User: The target is the archaeal UPF0235 protein DWC01_06630.

Target sequence: MDLGRCLTSTLDGAVVLDVEVQPGSTRQGVTGYNKWRSRLCVAVRVEAKQGQANQALVHVLAAQFGIKVAQIEVSTGHRSKQKSLRITASTHTELLERMRVLVEAVQ

Starting minibinder: SDEERKKLINDTKKAIDNIRDTVDKILDTIDFYRDLLEKHGGKLSEETKKKIREAIKALDSLAKALQVIVAQLIALLAALKAMQ

A model of the two together, with the target as the first chain:
């Protein structure tokens, strides 16, 4: 499983994370990895409005990655389940290792 | 010049918006084809379904590449504004 395919470094040192979001879930947090689409799977409990789902997504991932909410934002896909987040607090290597731990914990 | 910098800031904002709109359209197209497979897949040949799955994969890869470009342009925009 190549989790690195959902992470891309930018020239200014930020990292882009590609996710697939399931709103309205009984679960909250990383739920797995979609290797077909190379997207980290994340569930949030909130339903409905995309703004609420985006806010929940940012808060959930900030907590699970151990970073501040201000250091992570939805950069594209605001209206879609397929979103990209721009992360400024962590290196590619640090995020990859944290994601591996999170994904393995839910398998 | 200051006028050139202001024009570049505006052009960069427009590029970000245009690329985000393109990403949204690609994601809508992916959703259309996923829905087609789910609701009408039984009426499609295996060869046709395979081509649709390949198209979805290519579209998702394109969306990801454009999402990286948006992130780079956001960084550029921040740098241009810092020069004020």
């Amino acid at each position: 499983m190549d989790l690195g395919r959902c992470l891309t470094s930018t020239l200014d040192g930020a990292v882009v994370l590609d996710v697939e979001v399931q709103p309205g879930s009984t679960r909250q947090g990383v739920t797995g990895y979609n290797k077909w689409r190379s997207r980290l799977c994340v569930a949030v409990r909130v339903e409905a409005k995309q703004g609420q789902a985006n806010q929940a997504l940012v808060h959930v991932l900030a907590a699970q990655f151990g970073i501040k909410v201000a250091q992570i934002e939805v950069s594209t896909g605001h209206r879609s389940k397929q979103k990209s987040l721009r992360i400024t607090a962590s290196t590619h290597t640090e995020l990859l290792e944290r994601m591996r731990v999170l994904v393995e914990a839910v398998q | 010049s200051d006028e050139e910098r202001k024009k570049l800031i505006n052009d960069t904002k427009k590029a970000i918006d245009n690329i985000r709109d393109t990403v949204d359209k690609i994601l809508d197209t992916i959703d259309f084809y996923r829905d087609l497979l789910e609701k009408h897949g039984g009426k499609l040949s295996e060869e046709t379904k395979k081509k649709i799955r390949e198209a979805i994969k290519a579209l998702d890869s394109l969306a990801k590449a454009l999402q990286v470009i948006v992130a780079q342009l956001i960084a550029l925009l921040a740098a241009l504004k810092a020069m004020q």

All structures and binding outcomes here are computed predictions, not measurements.

What does L27->W/Q72->V do to the binder?

Model: L27 is in helix 1 and Q72 in helix 2, with unknown contacts because the starting design has no reliable placement on the target. The mutant scores below the start. It cannot be placed either, so contacts offer no explanation.

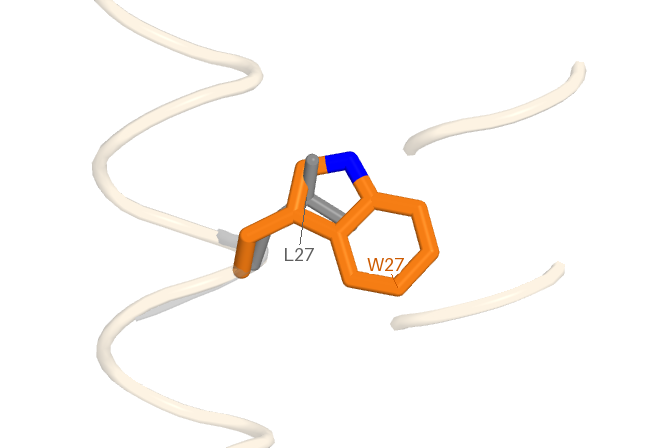
L27->W, with the old binder overlaid on the new pose, the old side chain gray and the new orange; target residues, blue elsewhere, are too distant to draw. Throughout, dashed lines are the polar contacts of just the one model drawn; a bond that most other predictions lack is treated as absent in the text.

User: And D28->E/K64->D?

Model: This lengthens an acid in helix 1 and reverses a charge in helix 2. Predicted affinity falls relative to the start, and the binding mode stays uncertain.

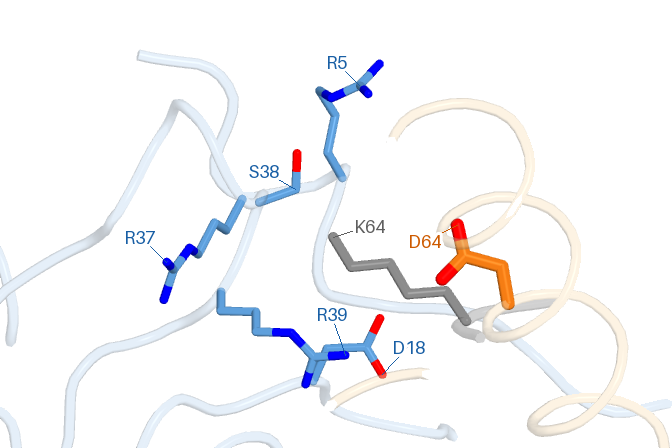
K64->D with target D18, R37, S38 and R39.

User: What about R20->N/A75->Y?

Model: Helix 1 loses a positive charge and helix 2 gains an aromatic ring. The pair is predicted to be harmful, with no dependable structure to show why.

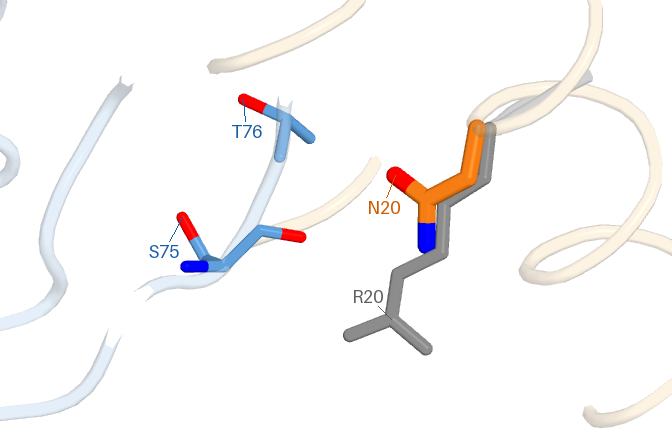
R20->N with target S75 and T76.

User: How does L27->G/K64->G fare?

Model: Each helix loses a side chain, and the mutant scores below the start. Glycine may destabilize the helices, though the interface remains unresolved.

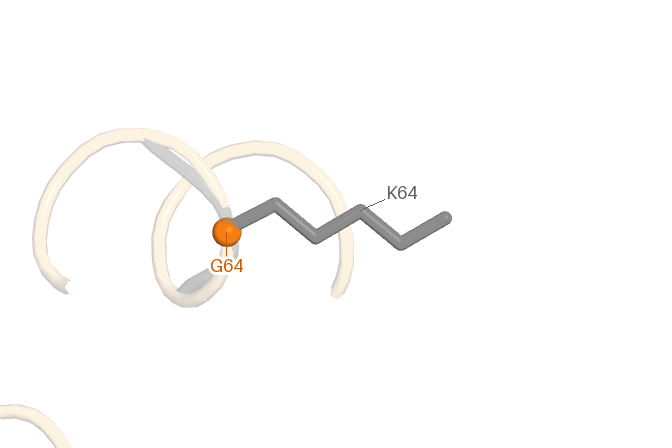
K64->G, with the old binder overlaid on the new pose and no target residue near enough to draw.

User: And R34->E/Q72->N?

Model: This reverses a charge in helix 1 and shortens an amide in helix 2. Predicted affinity rises sharply, making this the best design so far. The binder now has a clear placement: E34 forms a salt bridge with target R37, while N72 rests against target L11 and hydrogen-bonds to its backbone. Better charge matching and a short amide suited to that loop may both contribute.

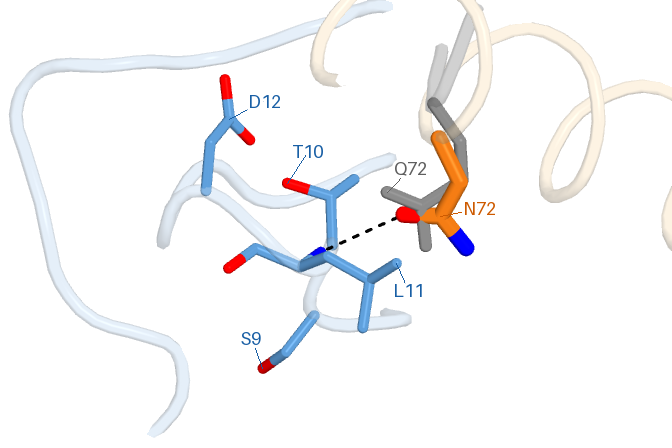
Q72->N with target S9, T10, L11 and D12.

User: From there, what does Q67->H/N72->V do?

Model: In helix 2, Q67 touches target strand residues T76 and S84, hydrogen-bonding to T76, and N72 holds target L11. The mutant scores far below the best design so far and loses its reliable placement. Valine's side chain cannot hydrogen-bond and histidine may fit poorly, but neither effect is isolated.

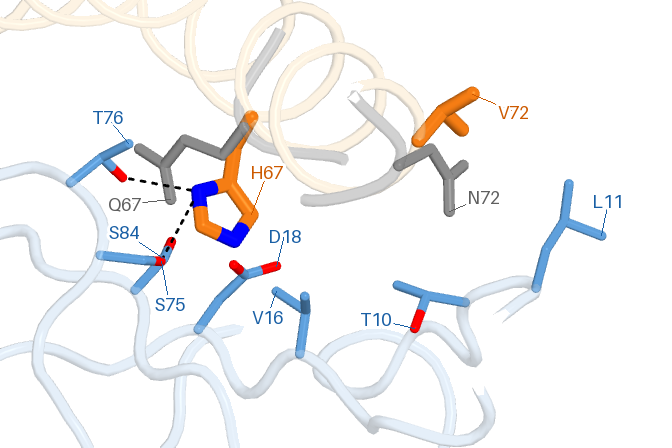
Q67->H/N72->V with target T10, L11, T76 and S84.

User: What about D24->R/D31->V?

Model: In helix 1, D24 pairs with target R79, and D31 grazes target S80. These replacements are predicted to be very harmful. The pose becomes uncertain, plausibly because an arginine facing target R79 turns attraction into repulsion.

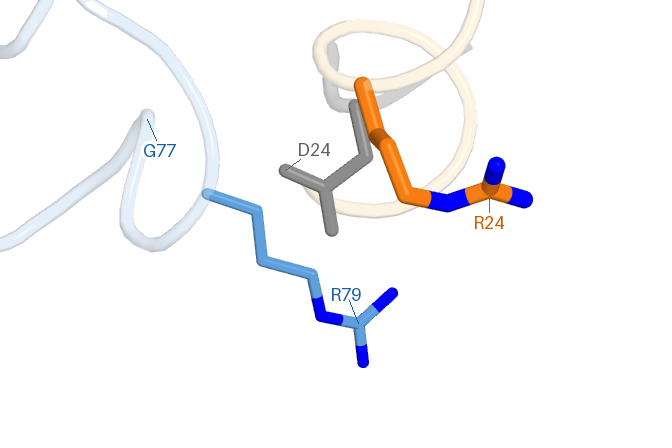
D24->R with target G77 and R79.

User: And L27->Y/R53->E?

Model: L27 lies against target S80, while R53 in helix 2 has no lasting partner. Predicted affinity rises, and both replacements are kept. Y27 covers target G77, S80 and Q82 and hydrogen-bonds to target R39, whereas E53 only brushes target W36. Binder E34 also gains a salt bridge to target K81, and binder V70 meets target T76. Tyrosine's ring and hydroxyl seem well suited here, though the added negative charge may also help on this basic surface.

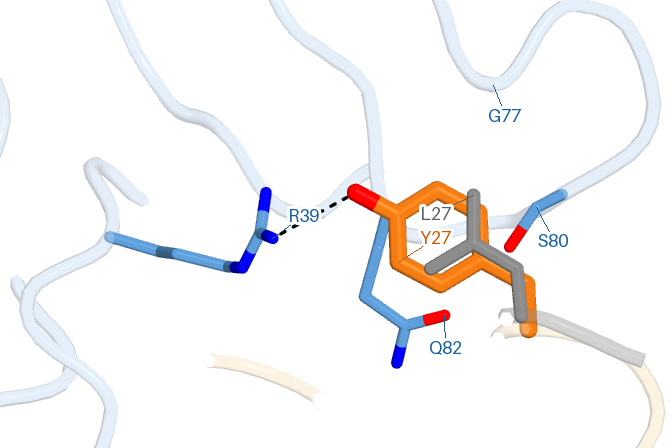
L27->Y with target R39, G77, S80 and Q82.

User: How does R20->I/K64->Q compare?

Model: R20 hydrogen-bonds to the backbone of target S75. K64 contacts target D18 and R39, despite the latter's like charge, and bonds to the backbones of target R37 and S38. The mutant scores far below the best design so far. I20 finds no steady partner, Q64 drops the S38 bond, and binder D24 loses target R79. These losses probably outweigh a new salt bridge from binder D60 to target R37.

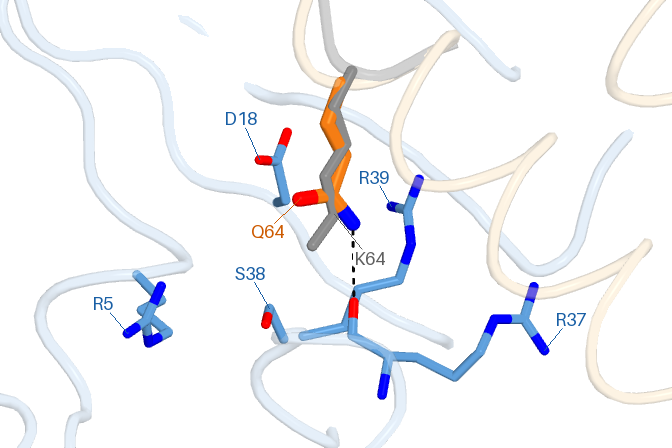
K64->Q with target D18, R37, S38 and R39.

User: What happens with E34->N/D60->W?

Model: E34 pairs with target R37 and K81, and D60 in helix 2 with target R39. The combination is predicted to be harmless but no improvement, so it is not kept. N34 makes no stable contact, while W60 lies against target R37, R39 and Q82. The broad ring may compensate for the lost salt bridges.

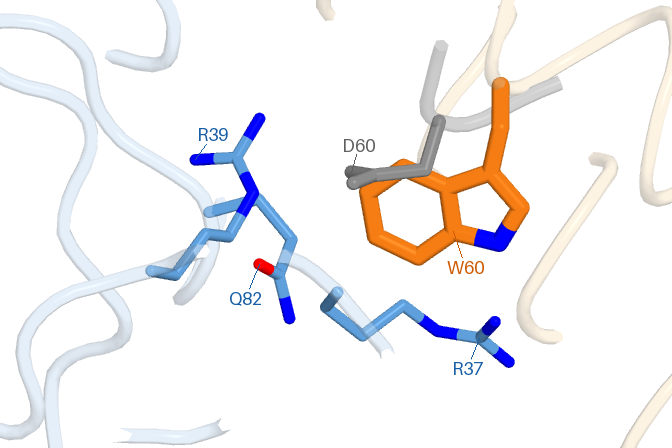
D60->W with target R37, R39 and Q82.

User: And V23->I/E34->R?

Model: V23 in helix 1 touches target T76, and E34 bridges target R37 and K81. Predicted affinity falls steeply. I23 still reaches T76, but binder V70 no longer does. R34 pairs with target E20 yet sits close to the positive R37. Repulsion there, crowding around T76, or both could be responsible.

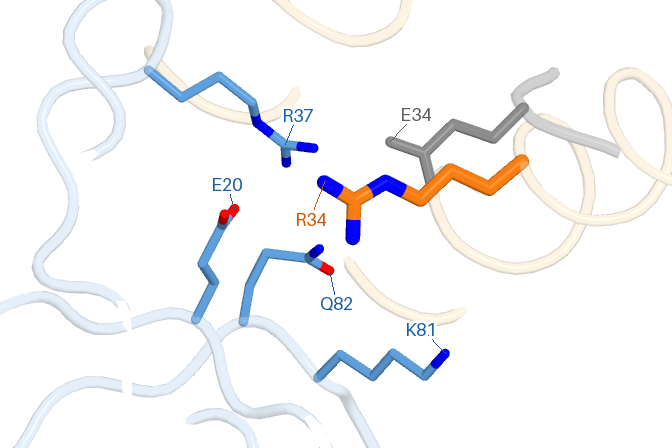
E34->R with target E20, R37, K81 and Q82.

User: What about R20->N/Y27->S?

Model: R20 bonds to the target's S75 backbone, and Y27 spans target R39, G77, S80 and Q82. This pair is predicted to be harmful. N20 only skims target S75 and T76, S27 hydrogen-bonds to target S80, and binder D28 loses its salt bridge to target R79. The shorter side chains probably lack the needed reach.

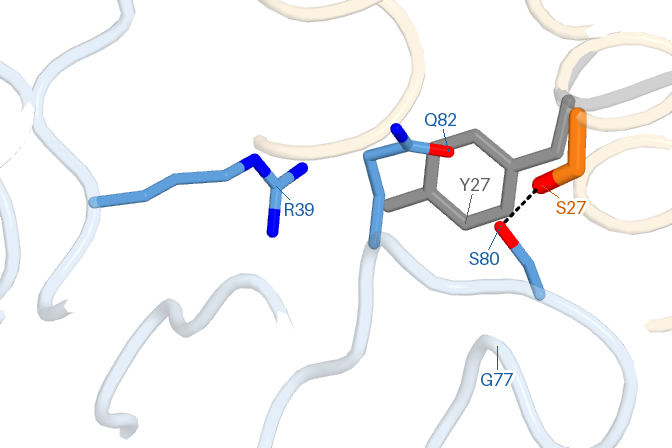
Y27->S with target R39, G77, S80 and Q82.

User: How does D28->T/V68->L do?

Model: D28 pairs with target R79, and V68 in helix 2 sits against target strand residue T8. The mutant scores below the best design so far. L68 still meets T8, but T28 has no steady partner and binder D24 fits less closely against R79. A looser hold on that arginine is a likely cause, though leucine's bulk may matter.

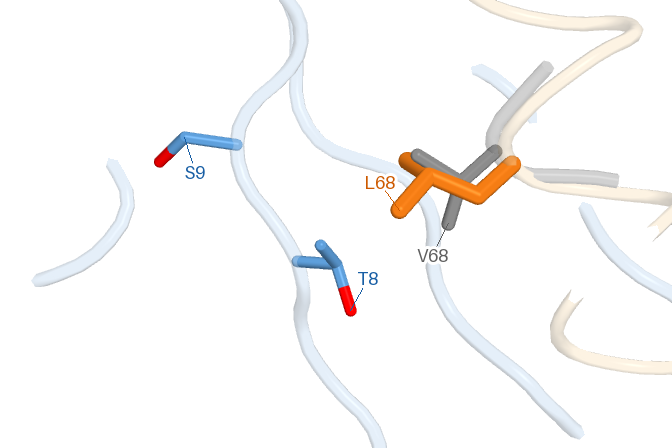
V68->L with target T8 and S9.

User: And S61->E/Q67->A?

Model: In helix 2, S61 has no regular contact, while Q67 touches target V16, T76 and S84 and hydrogen-bonds to S75 and T76. Predicted affinity rises greatly, and this becomes the best design so far. A67 sits against target T76, E61 just reaches target R37, and the close like-charge approach of binder K64 to target R39 disappears. The contacts explain this only partly. Alanine may let the helix settle better, and glutamate may favor the basic surroundings.

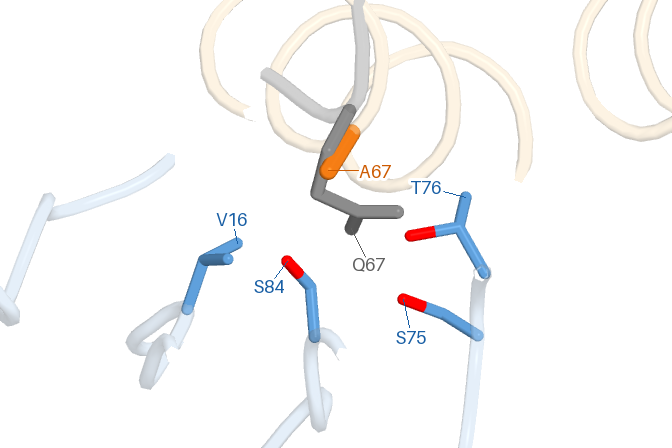
Q67->A with target V16, S75, T76 and S84.

User: What does D60->W/V68->S do to that design?

Model: D60 pairs with target R39, and V68 rests on target T8. The replacements are predicted to be very harmful. W60 again lies against target R37, R39 and Q82, but S68 hardly reaches T8. Salt bridges rearrange elsewhere, and binder K57 loses target W36. Since W60 is tolerated alongside N34, losing valine's packing is the likelier cause, although the backgrounds differ.

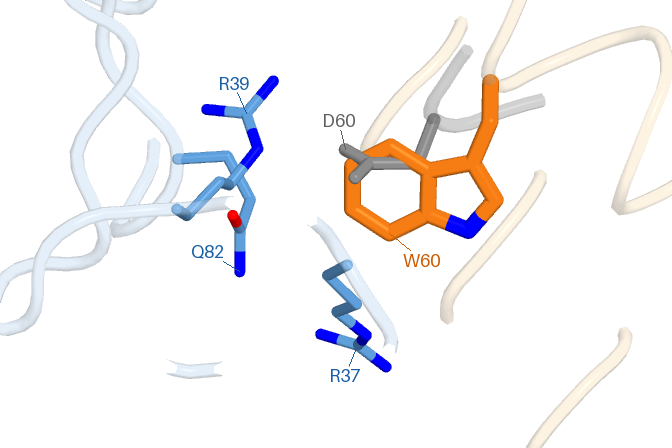
D60->W with target R37, R39 and Q82.

User: And Y27->R/N72->Q?

Model: Y27 bonds to target R39 and covers G77, S80 and Q82. N72 touches target T10 and L11 and bonds to the L11 backbone. Predicted affinity falls. R27 hydrogen-bonds to target S80 and Q82 but brings positive charge near target R37 and R39. Q72 keeps its neighbors but loses the backbone bond. Both effects may outweigh new binder contacts with target E73 and R86.

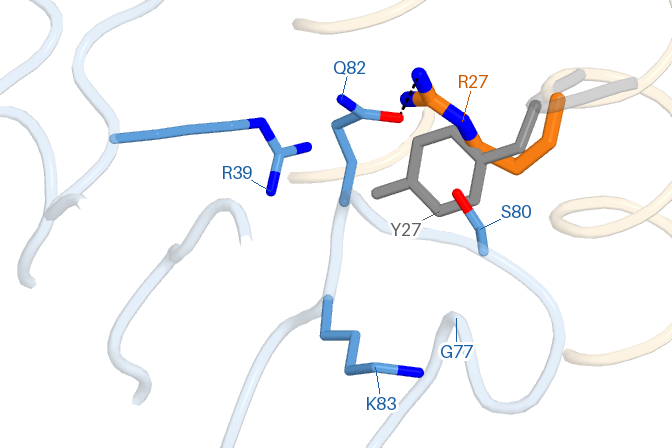
Y27->R with target R39, G77, S80 and Q82.

User: Which design is best overall, and what does this target want?

Model: The best carries L27->Y/R34->E/R53->E/S61->E/Q67->A/Q72->N and scores far above the start, with a confidently predicted interface.

Its sequence: SDEERKKLINDTKKAIDNIRDTVDKIYDTIDFYEDLLEKHGGKLSEETKKKIEEAIKALDELAKALAVIVANLIALLAALKAMQ

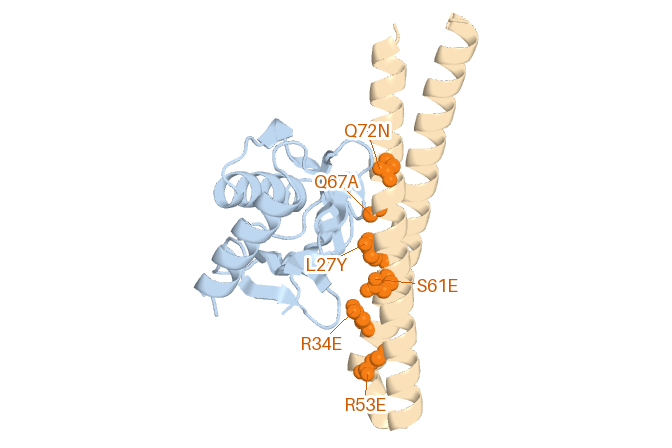
The whole final complex, with the target pale blue, the binder pale orange and side chains that differ from the start as orange spheres.

The predictions favor acids facing the target's basic residues: binder D24 and D28 at R79, E34 at R37 and K81, and D60 at R39, although N34 with W60 does about as well. They favor tyrosine at 27, covering the target's loop around S80, and side chains that hydrogen-bond to target backbone: R20 to S75, K64 to R37 and S38, and N72 to L11. Against the target's strands, they prefer compact nonpolar residues, with V23, A67 and V70 around target T76 and V68 on target T8.

They disfavor arginine at binder positions 24, 27 and 34, serine at 27 or 68, and replacements that give up those backbone bonds. Because the replacements come in pairs, each single-position preference remains an inference.